A loop tyrosine, with two arginines nearby, is the most distinctive residue of this site on a PEP-utilizing enzyme from Rhodococcus pyridinivorans.

Target sequence: MNSNEVNSTMSGNWRVASPGEVRGRAVVVRSQVDLARVTPGSVLVATQTDVNYAAQMLTAAAVLTEDGGRYSHAAIFCRENAIPCMVGIEGLLDAVTDGAEIVVSTGNRTLEIREVQA

Starting minibinder, 70 residues: MEKLEKLAEEGLKEFEEWLENNFDDTSIKSLEEYKKRLRKYVKENLGPRISDYGSPEDLIKLMEKIWERQ

Co-folded model of the target and the binder:
Amino acid sequence: MNSNEVNSTMSGNWRVASPGEVRGRAVVVRSQVDLARVTPGSVLVATQTDVNYAAQMLTAAAVLTEDGGRYSHAAIFCRENAIPCMVGIEGLLDAVTDGAEIVVSTGNRTLEIREVQA
Amino acid sequence: MEKLEKLAEEGLKEFEEWLENNFDDTSIKSLEEYKKRLRKYVKENLGPRISDYGSPEDLIKLMEKIWERQ
Repeated sequence: MNSNEVNSTMSGNWRVASPGEVRGRAVVVRSQVDLARVTPGSVLVATQTDVNYAAQMLTAAAVLTEDGGRYSHAAIFCRENAIPCMVGIEGLLDAVTDGAEIVVSTGNRTLEIREVQA
Repeated sequence: MEKLEKLAEEGLKEFEEWLENNFDDTSIKSLEEYKKRLRKYVKENLGPRISDYGSPEDLIKLMEKIWERQ
């Protein structure tokens, strides 16, 4: 643990839409402007997605949503494209700061969130 | 058209409940499979409710549009 990092772990009975174990930088998408920051290796974090996010979801290392169920567009899209994805993560946007390093484990249904305090 | 939109919202909720009762979480693995099952469901289960409001295709398109925002 770095001296300036705050590490936290979330876990829950979240829905795994598509399995995977990845590490990447969180991009919190609240509006269309935020989509431009999604690059290969990003962990896309949102309340929910829509069809306009498709290109960014394809490039992301993982997709995490606060809302949504097992048959949401996001869930099925990620399943089809083998993009690691968990949905229904209560409290997700409160726990994740944009730019934080996240370790995603769908096998354990955990997120390790590594944030640097100012 | 507002009645058809209301039917689309209710129908999509009913379809997803039907999926929960008949499939596991990962059984639908493609957008096309989801759309195929939605189309079949509408034609087999919602036909009598559509006839005064439009066509099955109109309802399917609205349901897909609602779904695409999830």

The binder surrounds that tyrosine, Tyr71, with its first helix, the following loop and its third helix. Its second helix meets target Ile76, Phe77 and Glu80, and its C-terminus reaches the target stretch from Gln48 to Val51. All structures are models, and all effects on binding are computed estimates that no experiment has tested. Each trial makes substitutions in the reference, the best binder so far.

Trial 1 is F23V+K29V+Y34F. Phe23 grazes target Tyr71, while Lys29 and Tyr34 rest against target Arg79 and Ile76. The set is predicted to be neutral and is not kept. Phe34 adds contact with Tyr71, perhaps offset by small losses elsewhere.

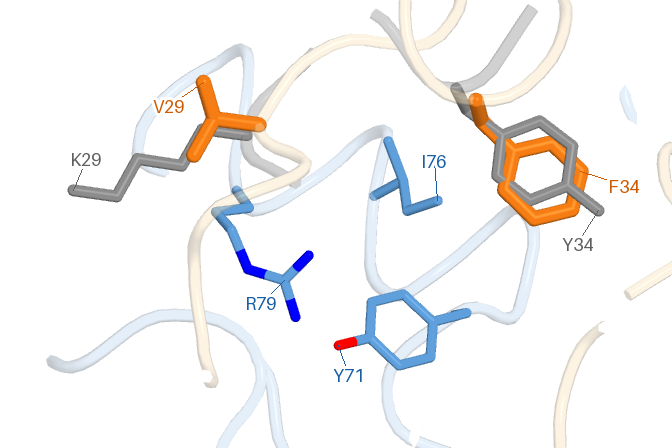
K29V and Y34F near target Tyr71, Ile76 and Arg79, with old side chains gray, new ones orange and target residues blue. Only one of the repeated predictions is pictured each time, with dashes for its possible hydrogen bonds; some don't hold up in repeat predictions, and the text doesn't count them.

Trial 2, L19I+K29R+Y34A, alters residues touching target Tyr71, Arg79 and Ile76, respectively. The calculation strongly disfavors it and finds no reliable placement. Removing the ring at 34 may leave a cavity, though that substitution is not isolated.

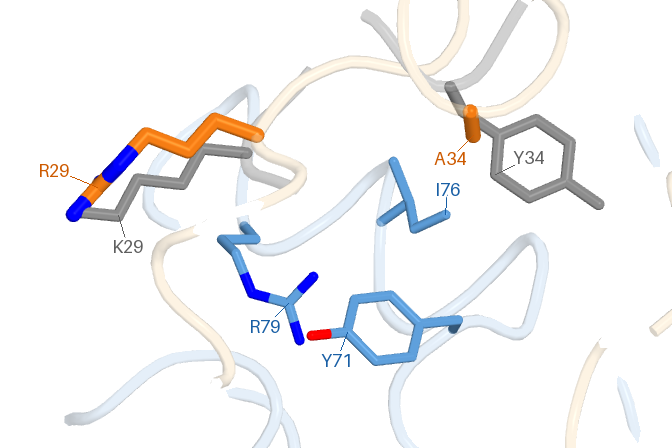
K29R and Y34A with target Tyr71, Ile76 and Arg79.

Trial 3 is F23V+I28V+S30T. Phe23 and Ile28 border target Tyr71, and Ser30 meets target Glu80. Predicted to be helpful, this becomes the reference. The new residues keep those contacts, and binder Lys29 gains a hydrogen bond between its backbone and that of Glu80, suggesting a better-seated loop.

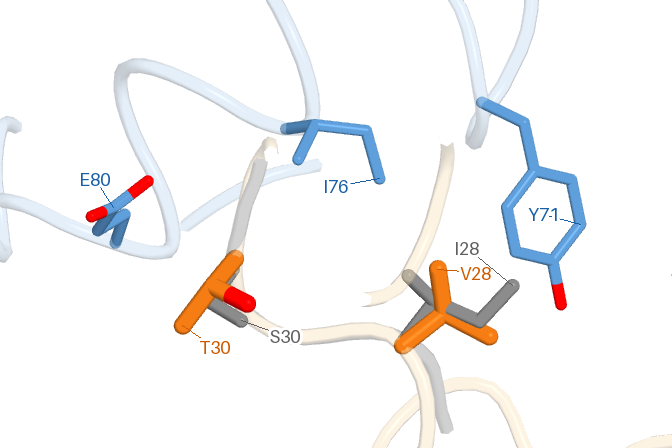
I28V and S30T with target Tyr71, Ile76 and Glu80.

Trial 4 is K29V+L31S+R37L. Lys29 and Leu31 hydrogen-bond to target Glu80, Leu31 also covers target Ile76 and Phe77, and Arg37 has no lasting contact. Binding is predicted to diminish. Val29 and Ser31 only skim the target, probably because serine is too small and polar for this hydrophobic patch.

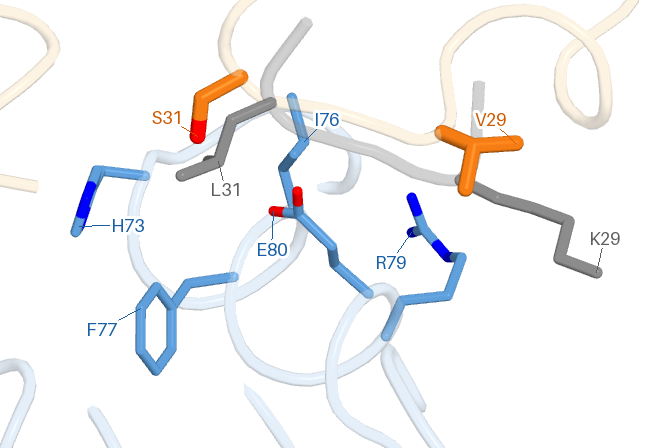
L31S and K29V with target Ile76, Phe77 and Glu80.

In trial 5, D25P+N45E, Asp25 starts in a salt bridge with target Arg70, and Asn45 has no steady partner on the target. The pair is predicted to be harmful. Pro25 still touches target Arg70 and Tyr71, but the missing charge pair may be costly.

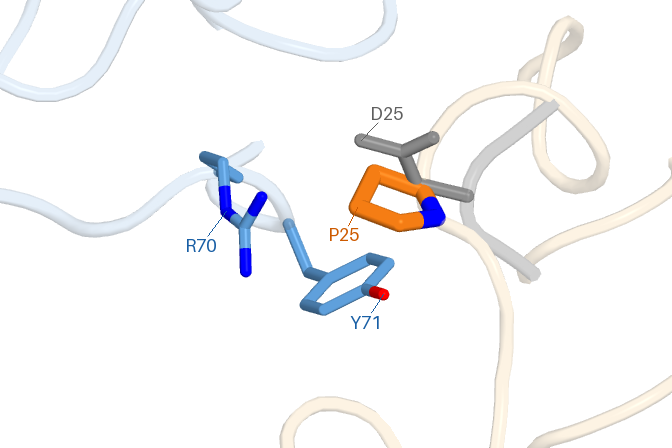
D25P beside target Arg70 and Tyr71.

Trial 6 is E16Q+Y34F+I50A. Glu16 brushes target Tyr71, Tyr34 touches target Tyr71 and Ile76, and Ile50 makes no steady contact. The set is predicted to boost binding greatly and becomes the reference. Gln16 hydrogen-bonds to the Tyr71 backbone, Phe34 keeps Ile76, and binder Asp25 gains a salt bridge to target Arg79. An amide can donate a hydrogen bond where a carboxylate cannot, which plausibly contributes, though the three substitutions share the credit.

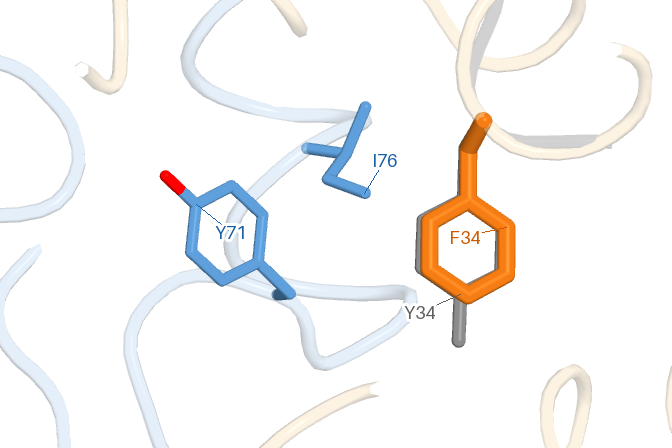
Y34F beside target Tyr71 and Ile76.

Trial 7, L19F+L31F+Q70R, replaces the leucines against target Tyr71, Ile76 and Phe77, and the glutamine whose backbone bonds to target Thr49. It is predicted to be highly deleterious. No dependable complex emerges, possibly because the larger side chains crowd the interface.

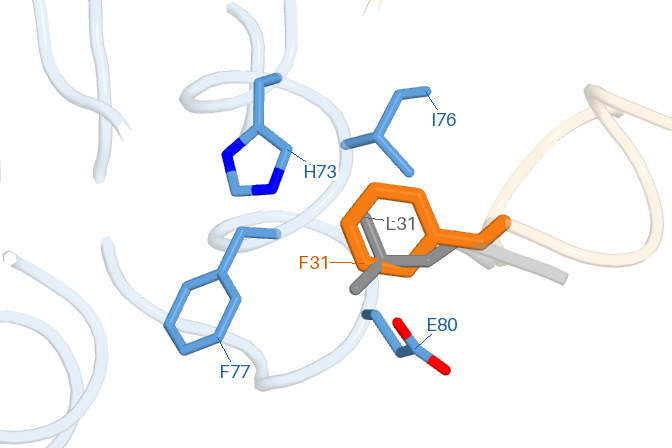
L31F with target His73, Ile76, Phe77 and Glu80.

Trial 8, F34Y+E68R, changes residues lying on target Ile76 and Val51. It is disfavored by the calculation. Both contacts persist, while binder Gln70 loses a backbone hydrogen bond to target Thr49. The contacts do not show which substitution is responsible.

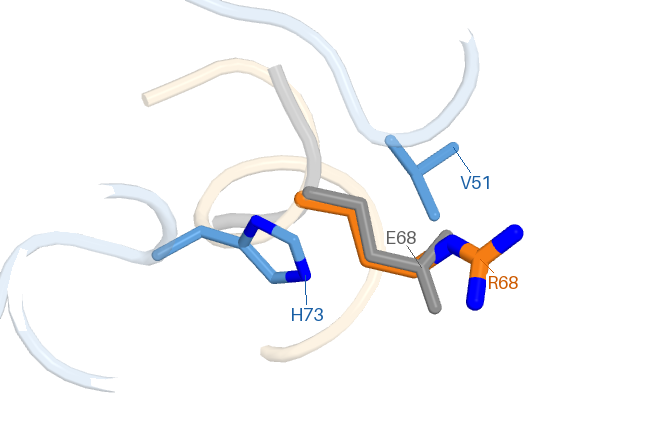
E68R near target Val51 and His73.

Trial 9 is K29D+Q70N, at residues whose backbones bond to target Glu80 and Thr49. The prediction is for sharply diminished binding. Asp29 forms a salt bridge with target Arg79 as binder Asp25 loses its own, and Asn70 retains only glancing contacts. The likely result is a loosened terminus with no net gain in charge pairing.

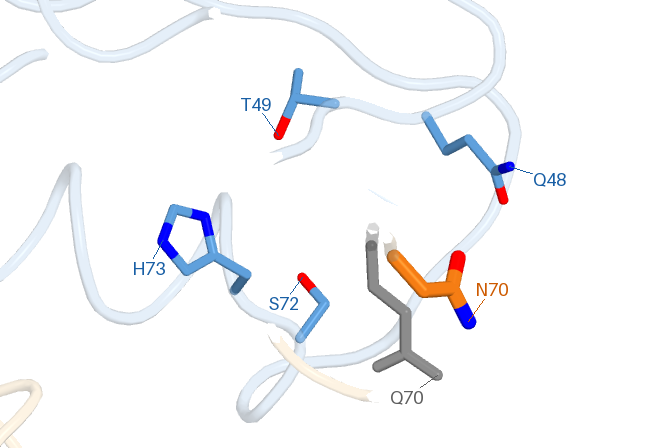
Q70N with target Gln48, Thr49, Ser72 and His73.

In trial 10, Q16I+L19Q, Gln16 initially bonds to the backbone of target Tyr71, and Leu19 leans on the same residue. The calculation strongly disfavors the swap. Ile16 hardly reaches Tyr71, while Gln19 stays in contact. Isoleucine cannot supply the hydrogen bond, and glutamine is probably a poorer nonpolar partner.

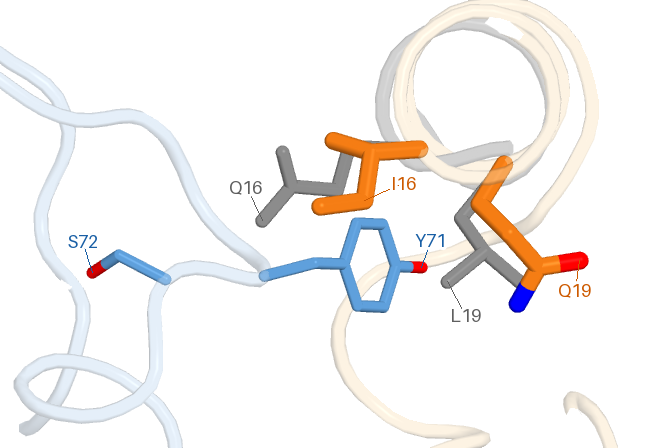
L19Q and Q16I near target Tyr71 and Ser72.

Trial 11, Q16H+R69K, changes that same glutamine and the arginine whose backbone bonds to target Gln48. It is predicted to be very harmful. Lys69 keeps its bond, but His16 touches target Tyr71 without one, and binder Asp25 loses its links to target Tyr71 and Arg79. Histidine may lack the geometry that glutamine offers.

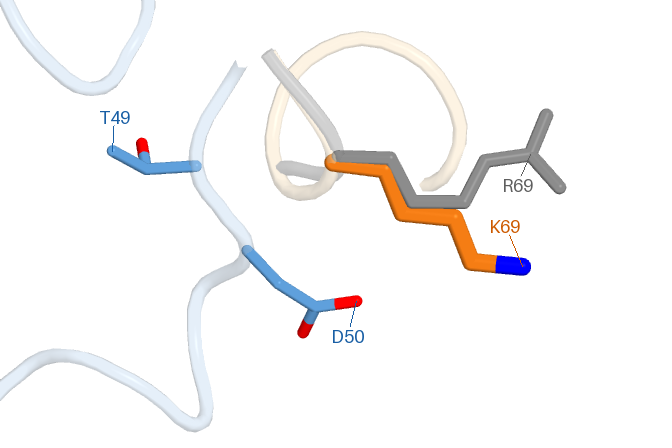
R69K near target Thr49 and Asp50.

Trial 12 is D25P+E68Q. Asp25 pairs with target Arg70 and Arg79, and Glu68 lies against target Val51. The combination is predicted to be beneficial and becomes the reference. Pro25 fits against both arginines and target Tyr71, its backbone bonding to Arg79. Gln68 keeps Val51, and binder Glu20 gains contact with target Arg15. Since D25P also appears in the disfavored trial 5, the difference may lie in its companion substitution or in the changes inherited from trial 6.

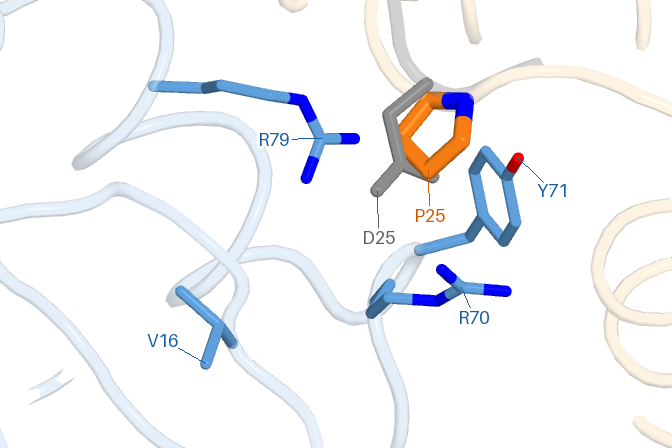
D25P with target Arg70, Tyr71 and Arg79.

Trial 13 is E20K+Q68L. Glu20 forms salt bridges with target Arg15 and Arg70, and Gln68 meets target Val51. Binding is predicted to diminish greatly. Leu68 adds contact with target His73, but Lys20 loses both arginines, as repulsion between like charges would suggest.

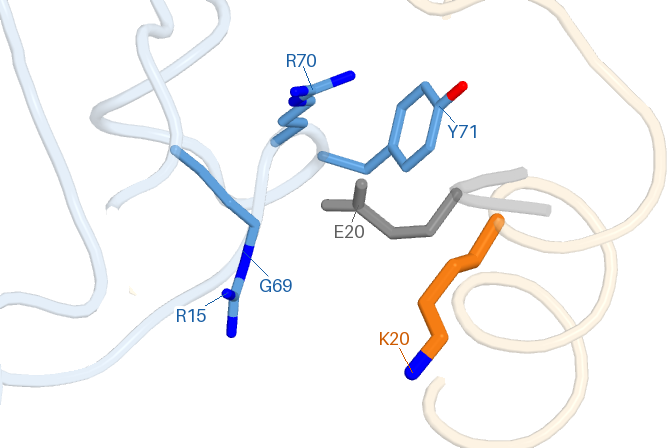
E20K with target Arg15, Arg70 and Tyr71.

Trial 14 is V23I+P25L+T30S. The Val23 backbone bonds to target Tyr71, Pro25 sits against target Arg70, Tyr71 and Arg79, and Thr30 touches target Glu80. The set is heavily disfavored by the calculation. No trustworthy arrangement results, so disruption of the loop's shape is only a guess.

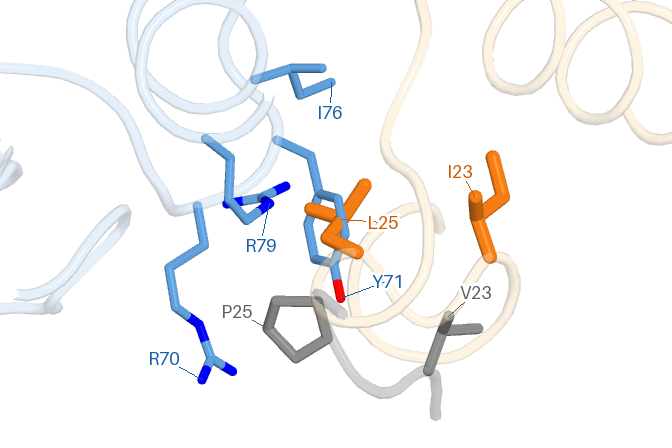
P25L and V23I laid onto the reference pose, near target Arg70, Tyr71 and Arg79.

Trial 15, E20L+V23A+F34Y, changes the glutamate paired with target Arg15 and Arg70, plus residues meeting target Tyr71 and Ile76. Its predicted effect is severely deleterious. Leu20 touches Arg70 and Tyr71 without salt bridges, Ala23 loses steady contact, and Tyr34 adds Tyr71. As in trial 13, binder Pro25 parts from target Arg79, so the acid at 20 may also help position the loop.

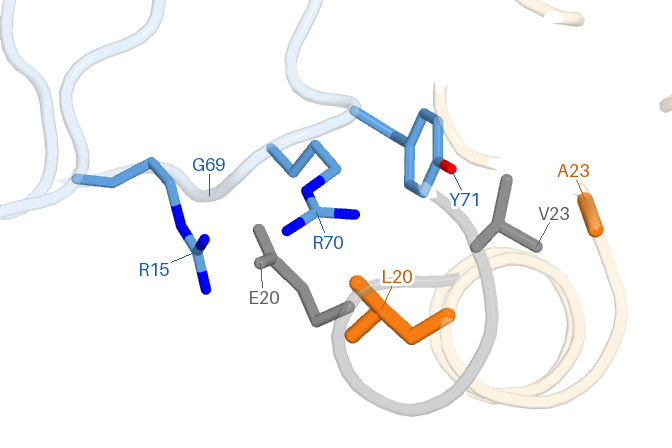
E20L and V23A with target Arg15, Arg70 and Tyr71.

Trial 16 is L19I+E20I+Q70F. Leu19 touches target Tyr71, Glu20 holds the two arginines, and Gln70 meets target Thr49 and Ser72. This is predicted to be very harmful, and the binder cannot be placed with confidence. Losing the acid is again a plausible cause.

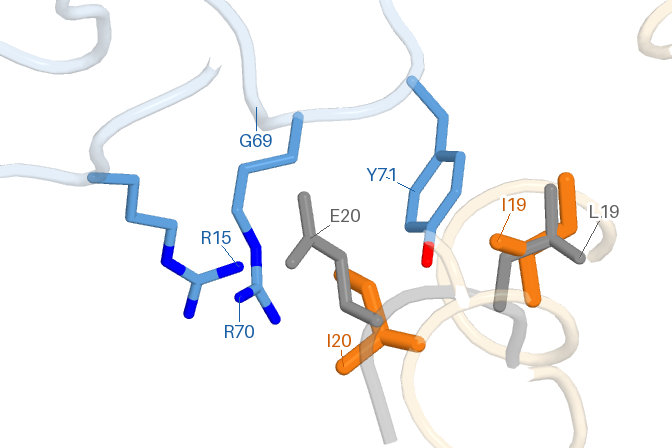
E20I and L19I laid onto the reference pose, near target Arg15, Arg70 and Tyr71.

Trial 17 is Q16M+L31I+R69M. Gln16 and Arg69 hydrogen-bond to target Tyr71 and Gln48, and Leu31 covers target His73, Ile76 and Phe77. The calculation disfavors the set. Both bonds disappear, although Met16 touches target Tyr71 and Ser72, and Ile31 gives up Ile76 and Phe77. Any of these losses could contribute.

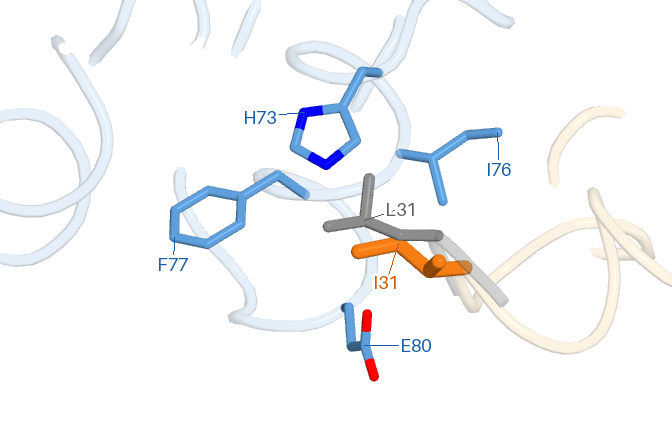
L31I with target His73, Ile76, Phe77 and Glu80.

The best design is that of trial 12, carrying E16Q+F23V+D25P+I28V+S30T+Y34F+I50A+E68Q. The calculation strongly favors it over the start and models its interface confidently.

Final sequence: MEKLEKLAEEGLKEFQEWLENNVDPTSVKTLEEFKKRLRKYVKENLGPRASDYGSPEDLIKLMEKIWQRQ

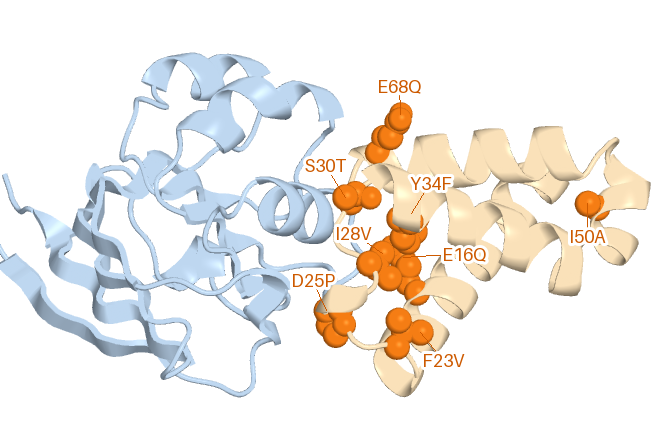
The final complex, with the target pale blue, the binder pale orange and side chains that differ from the start as orange spheres.

The predictions favor a binder that encloses target Tyr71, with Gln16 and Trp67 hydrogen-bonding to its backbone and nonpolar Leu19, Pro25 and Val28 against it. Trp67 is never varied, so its role rests on contacts alone. They favor an acid at binder position 20 for target Arg15 and Arg70, and Leu31 and Phe34 for the hydrophobic patch around target Ile76. Backbone hydrogen bonds carry much of the rest, linking binder positions 25 to 31 with target Arg79 and Glu80, and positions 68 to 70 with target Gln48, Thr49 and Val51. Proline at 25 appears to depend on context.

Because substitutions always come in groups, each preference is an inference. With that limit, the predictions argue against a basic or hydrophobic residue at 20, replacing the glutamines at 16 and 70 or the leucines at 19 and 31, and removing the ring at 34.